User: The target is the alphaproteobacterial chaperone NapD: MPDPERAAAEPLGVISSLVVQARPERLAEIVDAIQARSDAEIAAMDPVGKLVVVLETASDRGLADATDALAALPGVLSVALVYHHSEPRAEGQAGLSPDWRAPR
The starting antibody Fv, numbered sequentially along each chain: VH: EVQLLESGGGLVQPGGSLRLSCAASGFTYEPLLMMWVRQAPGKGLEWVSGIFPVDGSTVYADSVKGRFTISRDNSKNTLYLQMNSLRAEDTAVYYCAYNTRGERKSYIFRIWGQGTMVTVSS VL: DIQMTQSPSTLSASVGDRVTITCRASQSISSLLAWYQQKPGKAPKLLIYKASTLQSGVPSRFSGSGSGTEFTLTISSLQPDDFATYYCQQWYSGWTFGQGTKVEIK

Model: All structures and effects here are computed, not measured by experiment.

User: Is heavy T28D/light Y92W harmful or helpful?

Model: Harmful, the predictions say. In CDR-L3, Trp92 covers target Leu27, Ala28 and Val31 but loses tyrosine's hydrogen bond to the Ala28 backbone, perhaps a poor trade. Heavy Asp28 only grazes NapD, and the antibody shifts.

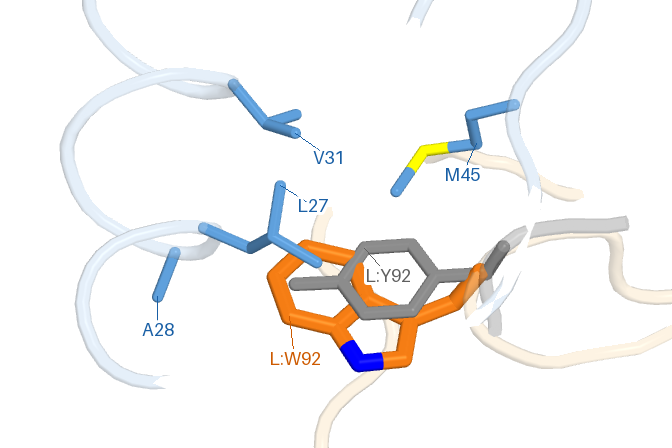
Light Y92W by target Leu27, Ala28 and Val31, with old side chains gray, new ones orange and the target blue. Here and below, any dashes link polar atoms that lie close in one sampled model; only those that persist from model to model count as bonds in the text.

User: Is heavy T58P/S106A/I108G bad news for binding?

Model: No, the predicted news is neutral. Positions 58 and 106 make no lasting contact either way. Gly108 in CDR-H3 gives up packing against target Glu41 and Ala43, but a new salt bridge from heavy Arg101 to target Glu56 may compensate.

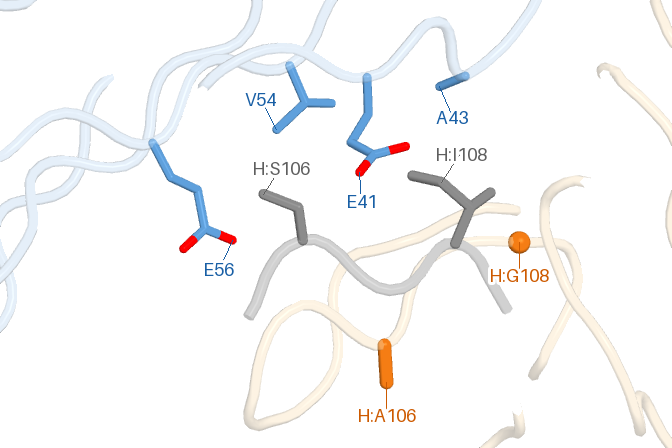
Heavy I108G/S106A near target Glu41, Ala43 and Glu56.

User: I'm worried heavy I108P/light S31E might wreck binding. Should I be?

Model: Yes, binding is predicted to worsen. Heavy Pro108 keeps target Glu41 but loses Ala43, while Glu31 in CDR-L1 forfeits serine's hydrogen bond to target Gln35. Either could contribute.

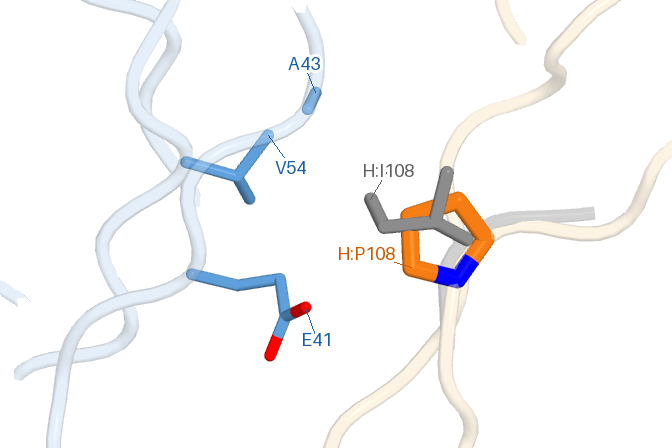
Heavy I108P near target Glu41, Ala43 and Val54.

User: Tell me whether heavy V54L/light S30F/S93T gains or loses affinity.

Model: It loses a lot of predicted affinity. Leu54 in CDR-H2 keeps target Val82 but loses Val19. Light Phe30 and Thr93 add packing where serines only brushed NapD, yet the antibody moves and light Ser31 loses its bond to target Gln35.

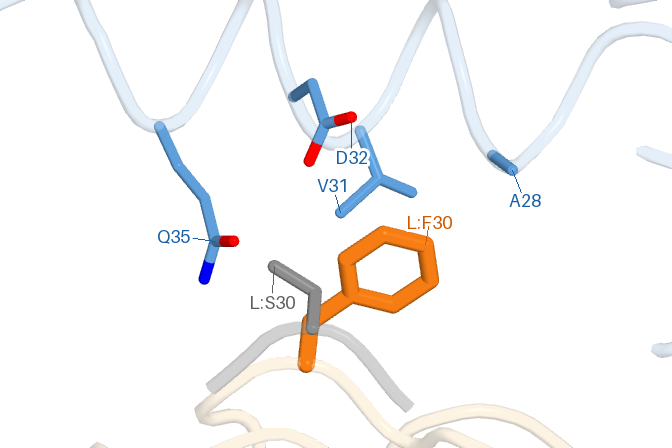
Light S30F by target Ala28, Val31 and Asp32.

User: Explain how heavy D55F/E103Y/light S30I changes binding.

Model: It sharply erodes predicted binding. Phe55 in CDR-H2 touches target Val19 but cannot keep aspartate's salt bridge to Lys50, a plausible cost. New contacts from heavy Tyr103 to the target's Gly95 backbone, and from light Ile30 to Ala28 and Val31, don't rescue it.

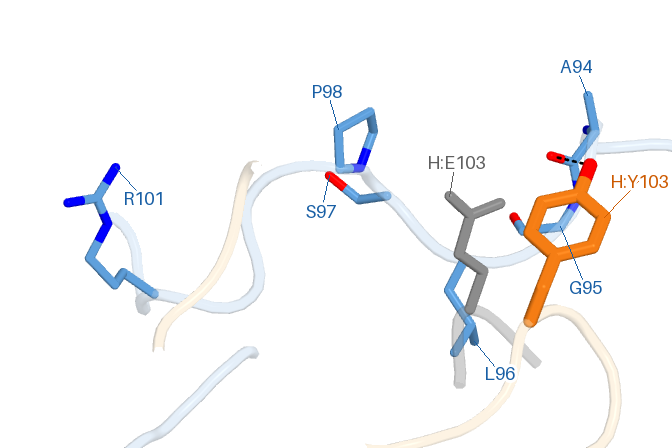
Heavy E103Y near target Gly95, Leu96 and Pro98.

User: Determine whether binding rises after light S30Y/S93V.

Model: No, it is predicted to fall. Tyr30 rests against target Ala28 and Val31, and Val93 against Pro47, but light Ser31 and Tyr92 lose their hydrogen bonds. Extra bulk beside this target helix may displace the antibody.

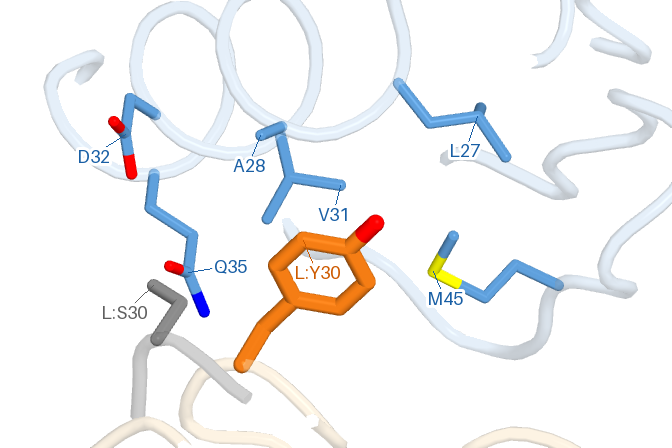
Light S30Y by target Ala28, Val31 and Gln35.

User: Is heavy V54P/D55E/light Y92Q harmful or helpful?

Model: Very harmful, by prediction. The original residues supply packing on target Val19 and Val82, the Lys50 salt bridge and the Ala28 backbone bond. The mutant cannot be placed reliably, so its contacts offer no explanation.

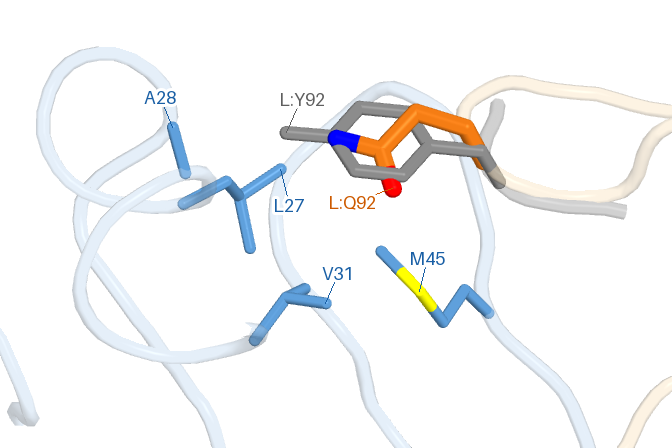
Light Y92Q overlaid on the earlier design's pose, near target Ala28 and Val31.

User: Is heavy P31A/R104G/F109K bad news for binding?

Model: No, predicted binding rises, making this the best design so far. None of these CDR-H1 and CDR-H3 positions holds NapD before or after, so the effect may come through loop shape. Heavy Arg101 gains a bond to the target's Ser16 backbone, heavy Ile108 reaches target Val54, and heavy Val59 meets Pro47.

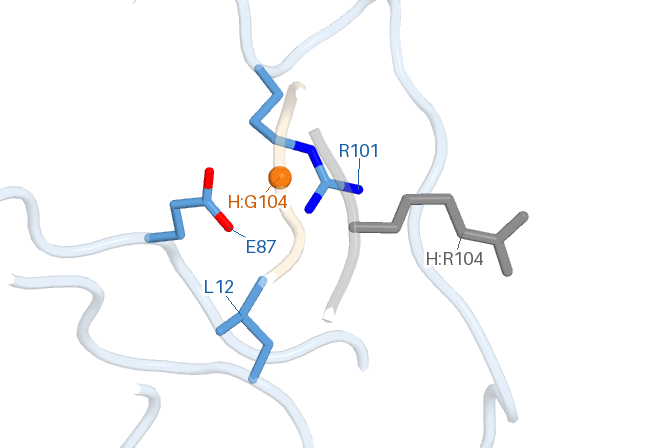
Heavy R104G near target Leu12, Glu87 and Arg101, with the old binder overlaid on the new pose.

User: Should I worry that heavy V54I/Y107R might wreck binding?

Model: No, it seems to leave predicted binding alone, and isn't kept. Ile54 preserves valine's contacts. In CDR-H3, tyrosine only skims target Glu41, whereas Arg107 packs there and forms a salt bridge with Glu56. The contacts don't explain why this gains nothing.

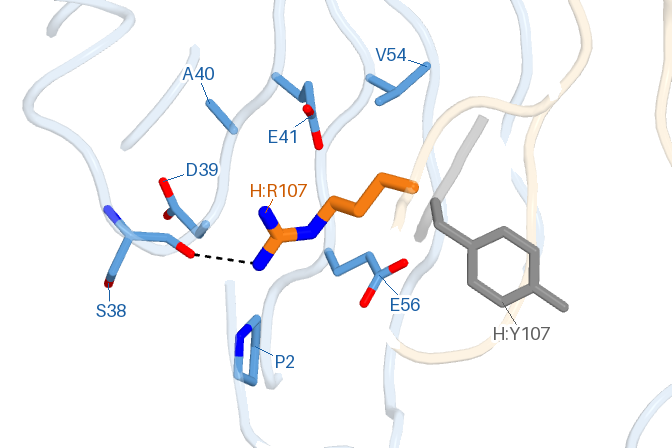
Heavy Y107R near target Glu41, Val54 and Glu56, with the old binder overlaid on the new pose.

User: Does heavy D55A/Y107I gain or lose affinity?

Model: It loses predicted affinity. Ile107 spreads over target Ala40, Glu41, Val54 and Glu56, but Ala55 touches Lys50 without pairing with its charge, and heavy Phe52 slips off Asp46 and Lys50. Again the salt bridge appears valuable.

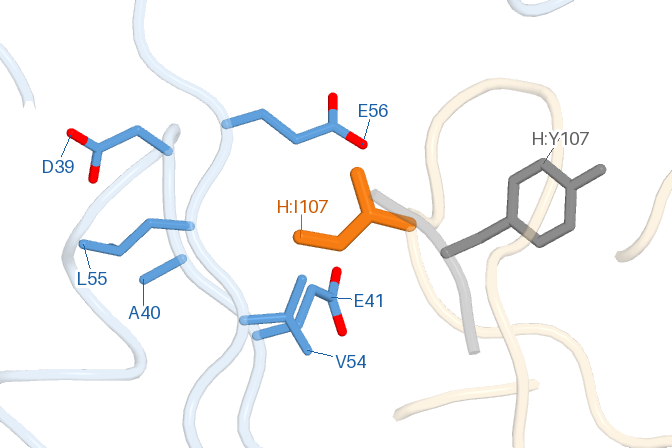
Heavy Y107I by target Ala40, Glu41, Val54 and Glu56.

User: Explain how heavy N99I/E103R/light G94L changes binding.

Model: It boosts predicted binding and becomes the best design so far. In CDR-H3, Ile99 swaps a hydrogen bond for packing at target Ala43, and Arg103 replaces a barely engaged acid, forming salt bridges with Glu56 and Glu87. In CDR-L3, Leu94 turns glancing contact into packing on target Asp46 and Pro47 and a backbone bond with Met45. Any of these could help.

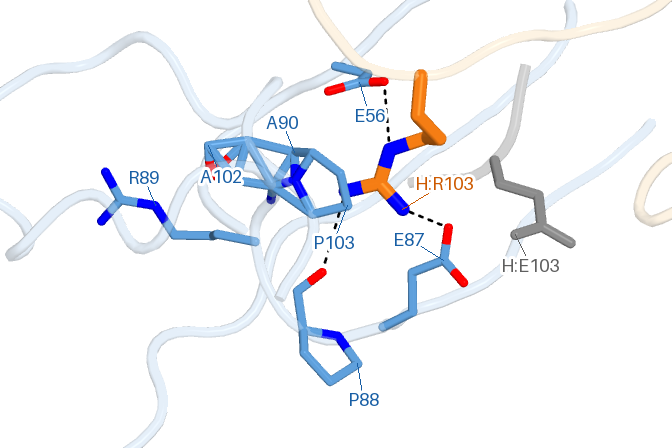
Heavy E103R by target Glu56, Glu87 and Pro88, with the old binder overlaid on the new pose.

User: Does binding rise after heavy E30G/R103I/light W91G?

Model: No, it falls in the predictions. Heavy Ile103 touches target Ile15 but surrenders both salt bridges, and light Gly91 loses tryptophan's bond to the Ile42 backbone. Both losses plausibly matter; heavy Gly30 gives up only a faint contact.

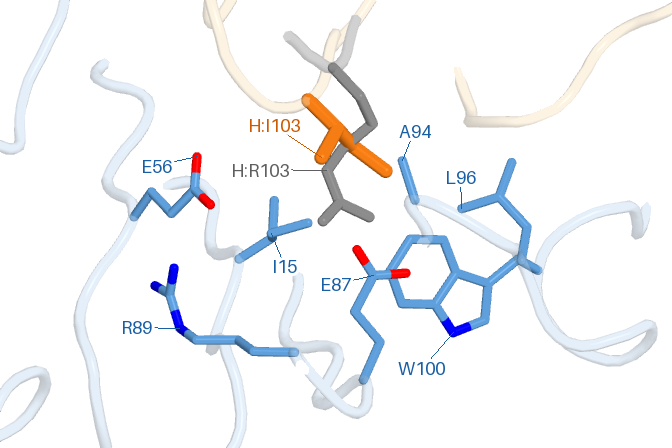
Heavy R103I near target Ile15, Glu56 and Glu87.

User: Is heavy S106D/light S31I harmful or helpful?

Model: Neither, the predictions suggest, so it isn't kept. Heavy Asp106 loses a marginal touch on target Glu41. Light Ile31 packs against Gln35 instead of hydrogen bonding, so that bond seems replaceable.

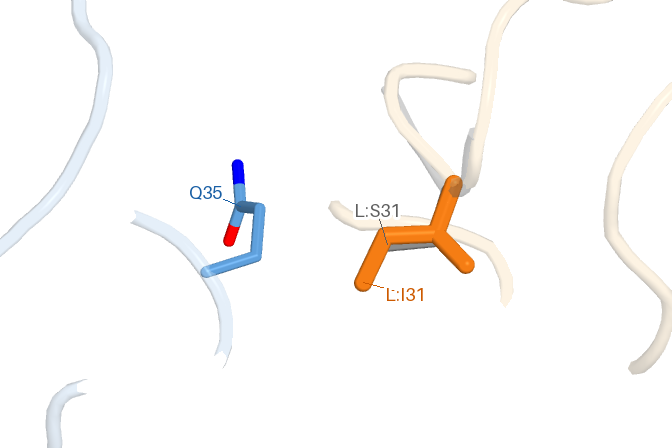
Light S31I beside target Gln35.

User: Is heavy R101L/Y107R bad news for binding?

Model: No, predicted binding rises, and this is now the best design so far. Leu101 sheds arginine's backbone bonds but keeps target Ile15 and Val54 and adds Tyr83, a greasy patch suited to leucine. Arg107 trades the contacts tyrosine now has around target Ser38 to Glu41 for salt bridges to Glu56 and Glu87, while heavy Arg103 lets go of Glu56. Y107R brought no gain alongside V54I, so context probably matters.

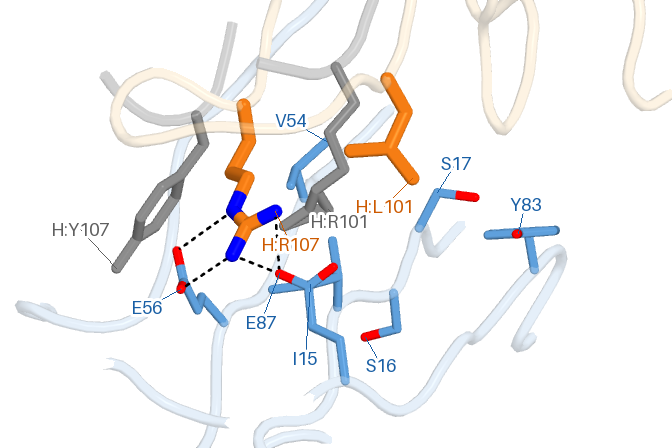
Heavy R101L/Y107R by target Ile15, Glu56, Tyr83 and Glu87.

User: I'm worried heavy L32E/I99R/light S30L might wreck binding. Should I be?

Model: Yes, predicted binding worsens greatly. Heavy Glu32 in CDR-H1 bonds to target Ser17 and heavy Arg99 to the Ala43 backbone, but both replace nonpolar packing with charge near Ala43 and Val52, which is probably costly. Light Leu30 adds packing on target Ala28 and Val31, while heavy Arg107 loses its Glu87 bridge.

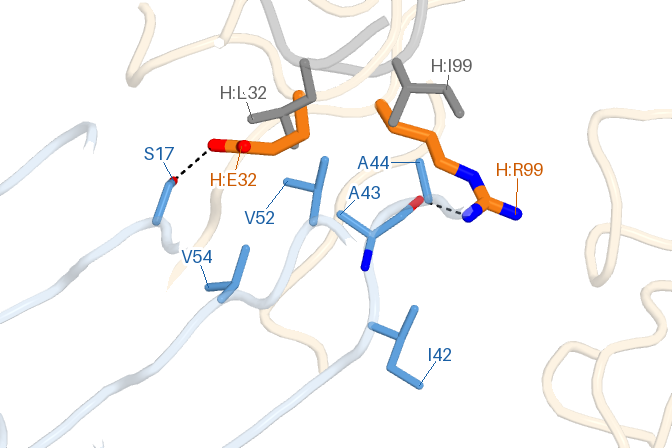
Heavy L32E/I99R by target Ser17, Ala43 and Val52.

User: Tell me whether heavy L33D/I108V gains or loses affinity.

Model: Neither; predicted affinity is about unchanged, and it isn't kept. Asp33 still touches target Ala44, and Val108 retains Glu41, Ala43 and Val54, though heavy Ile99 loses Ala43.

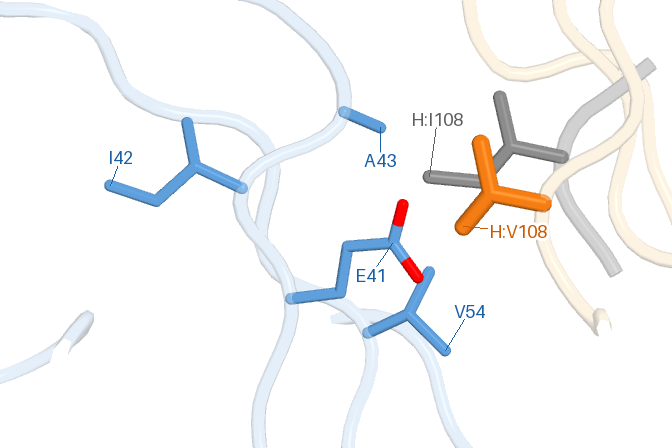
Heavy I108V by target Glu41, Ala43 and Val54.

User: Which design is best overall, and what does NapD want?

Model: The best carries heavy P31A/N99I/R101L/E103R/R104G/Y107R/F109K and light G94L, and is predicted to bind far better than the start: VH: EVQLLESGGGLVQPGGSLRLSCAASGFTYEALLMMWVRQAPGKGLEWVSGIFPVDGSTVYADSVKGRFTISRDNSKNTLYLQMNSLRAEDTAVYYCAYITLGRGKSRIKRIWGQGTMVTVSS VL: DIQMTQSPSTLSASVGDRVTITCRASQSISSLLAWYQQKPGKAPKLLIYKASTLQSGVPSRFSGSGSGTEFTLTISSLQPDDFATYYCQQWYSLWTFGQGTKVEIK

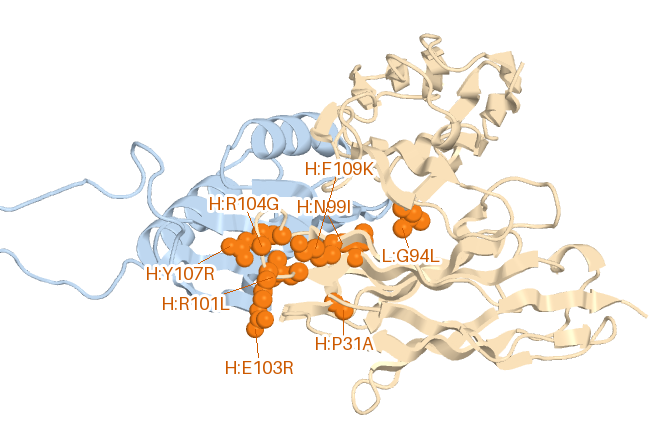
The final complex, with the target pale blue, the binder pale orange and changed side chains as orange spheres.

The predictions favor nonpolar side chains against NapD's strands: heavy Leu32 and Phe52 on target Val52, heavy Val54 on Val19 and Val82, heavy Ile99 on Ala43, and heavy Leu101 on Ile15, Val54 and Tyr83. Light Leu94 covers target Pro47, and light Trp91 and Tyr92 hold the Ile42 backbone and Val31.

Around that core they favor complementary charges: heavy Asp55 for target Lys50, heavy Arg107 for Glu56 and Glu87, and heavy Arg110 and light Lys50 for Glu41.

They disfavor replacing heavy Asp55 or light Tyr92, enlarging light Ser30, and charging heavy 32 and 99 together, while heavy 33 and 106 seem tolerant. Every mutant combines mutations, so each single-position preference is an inference.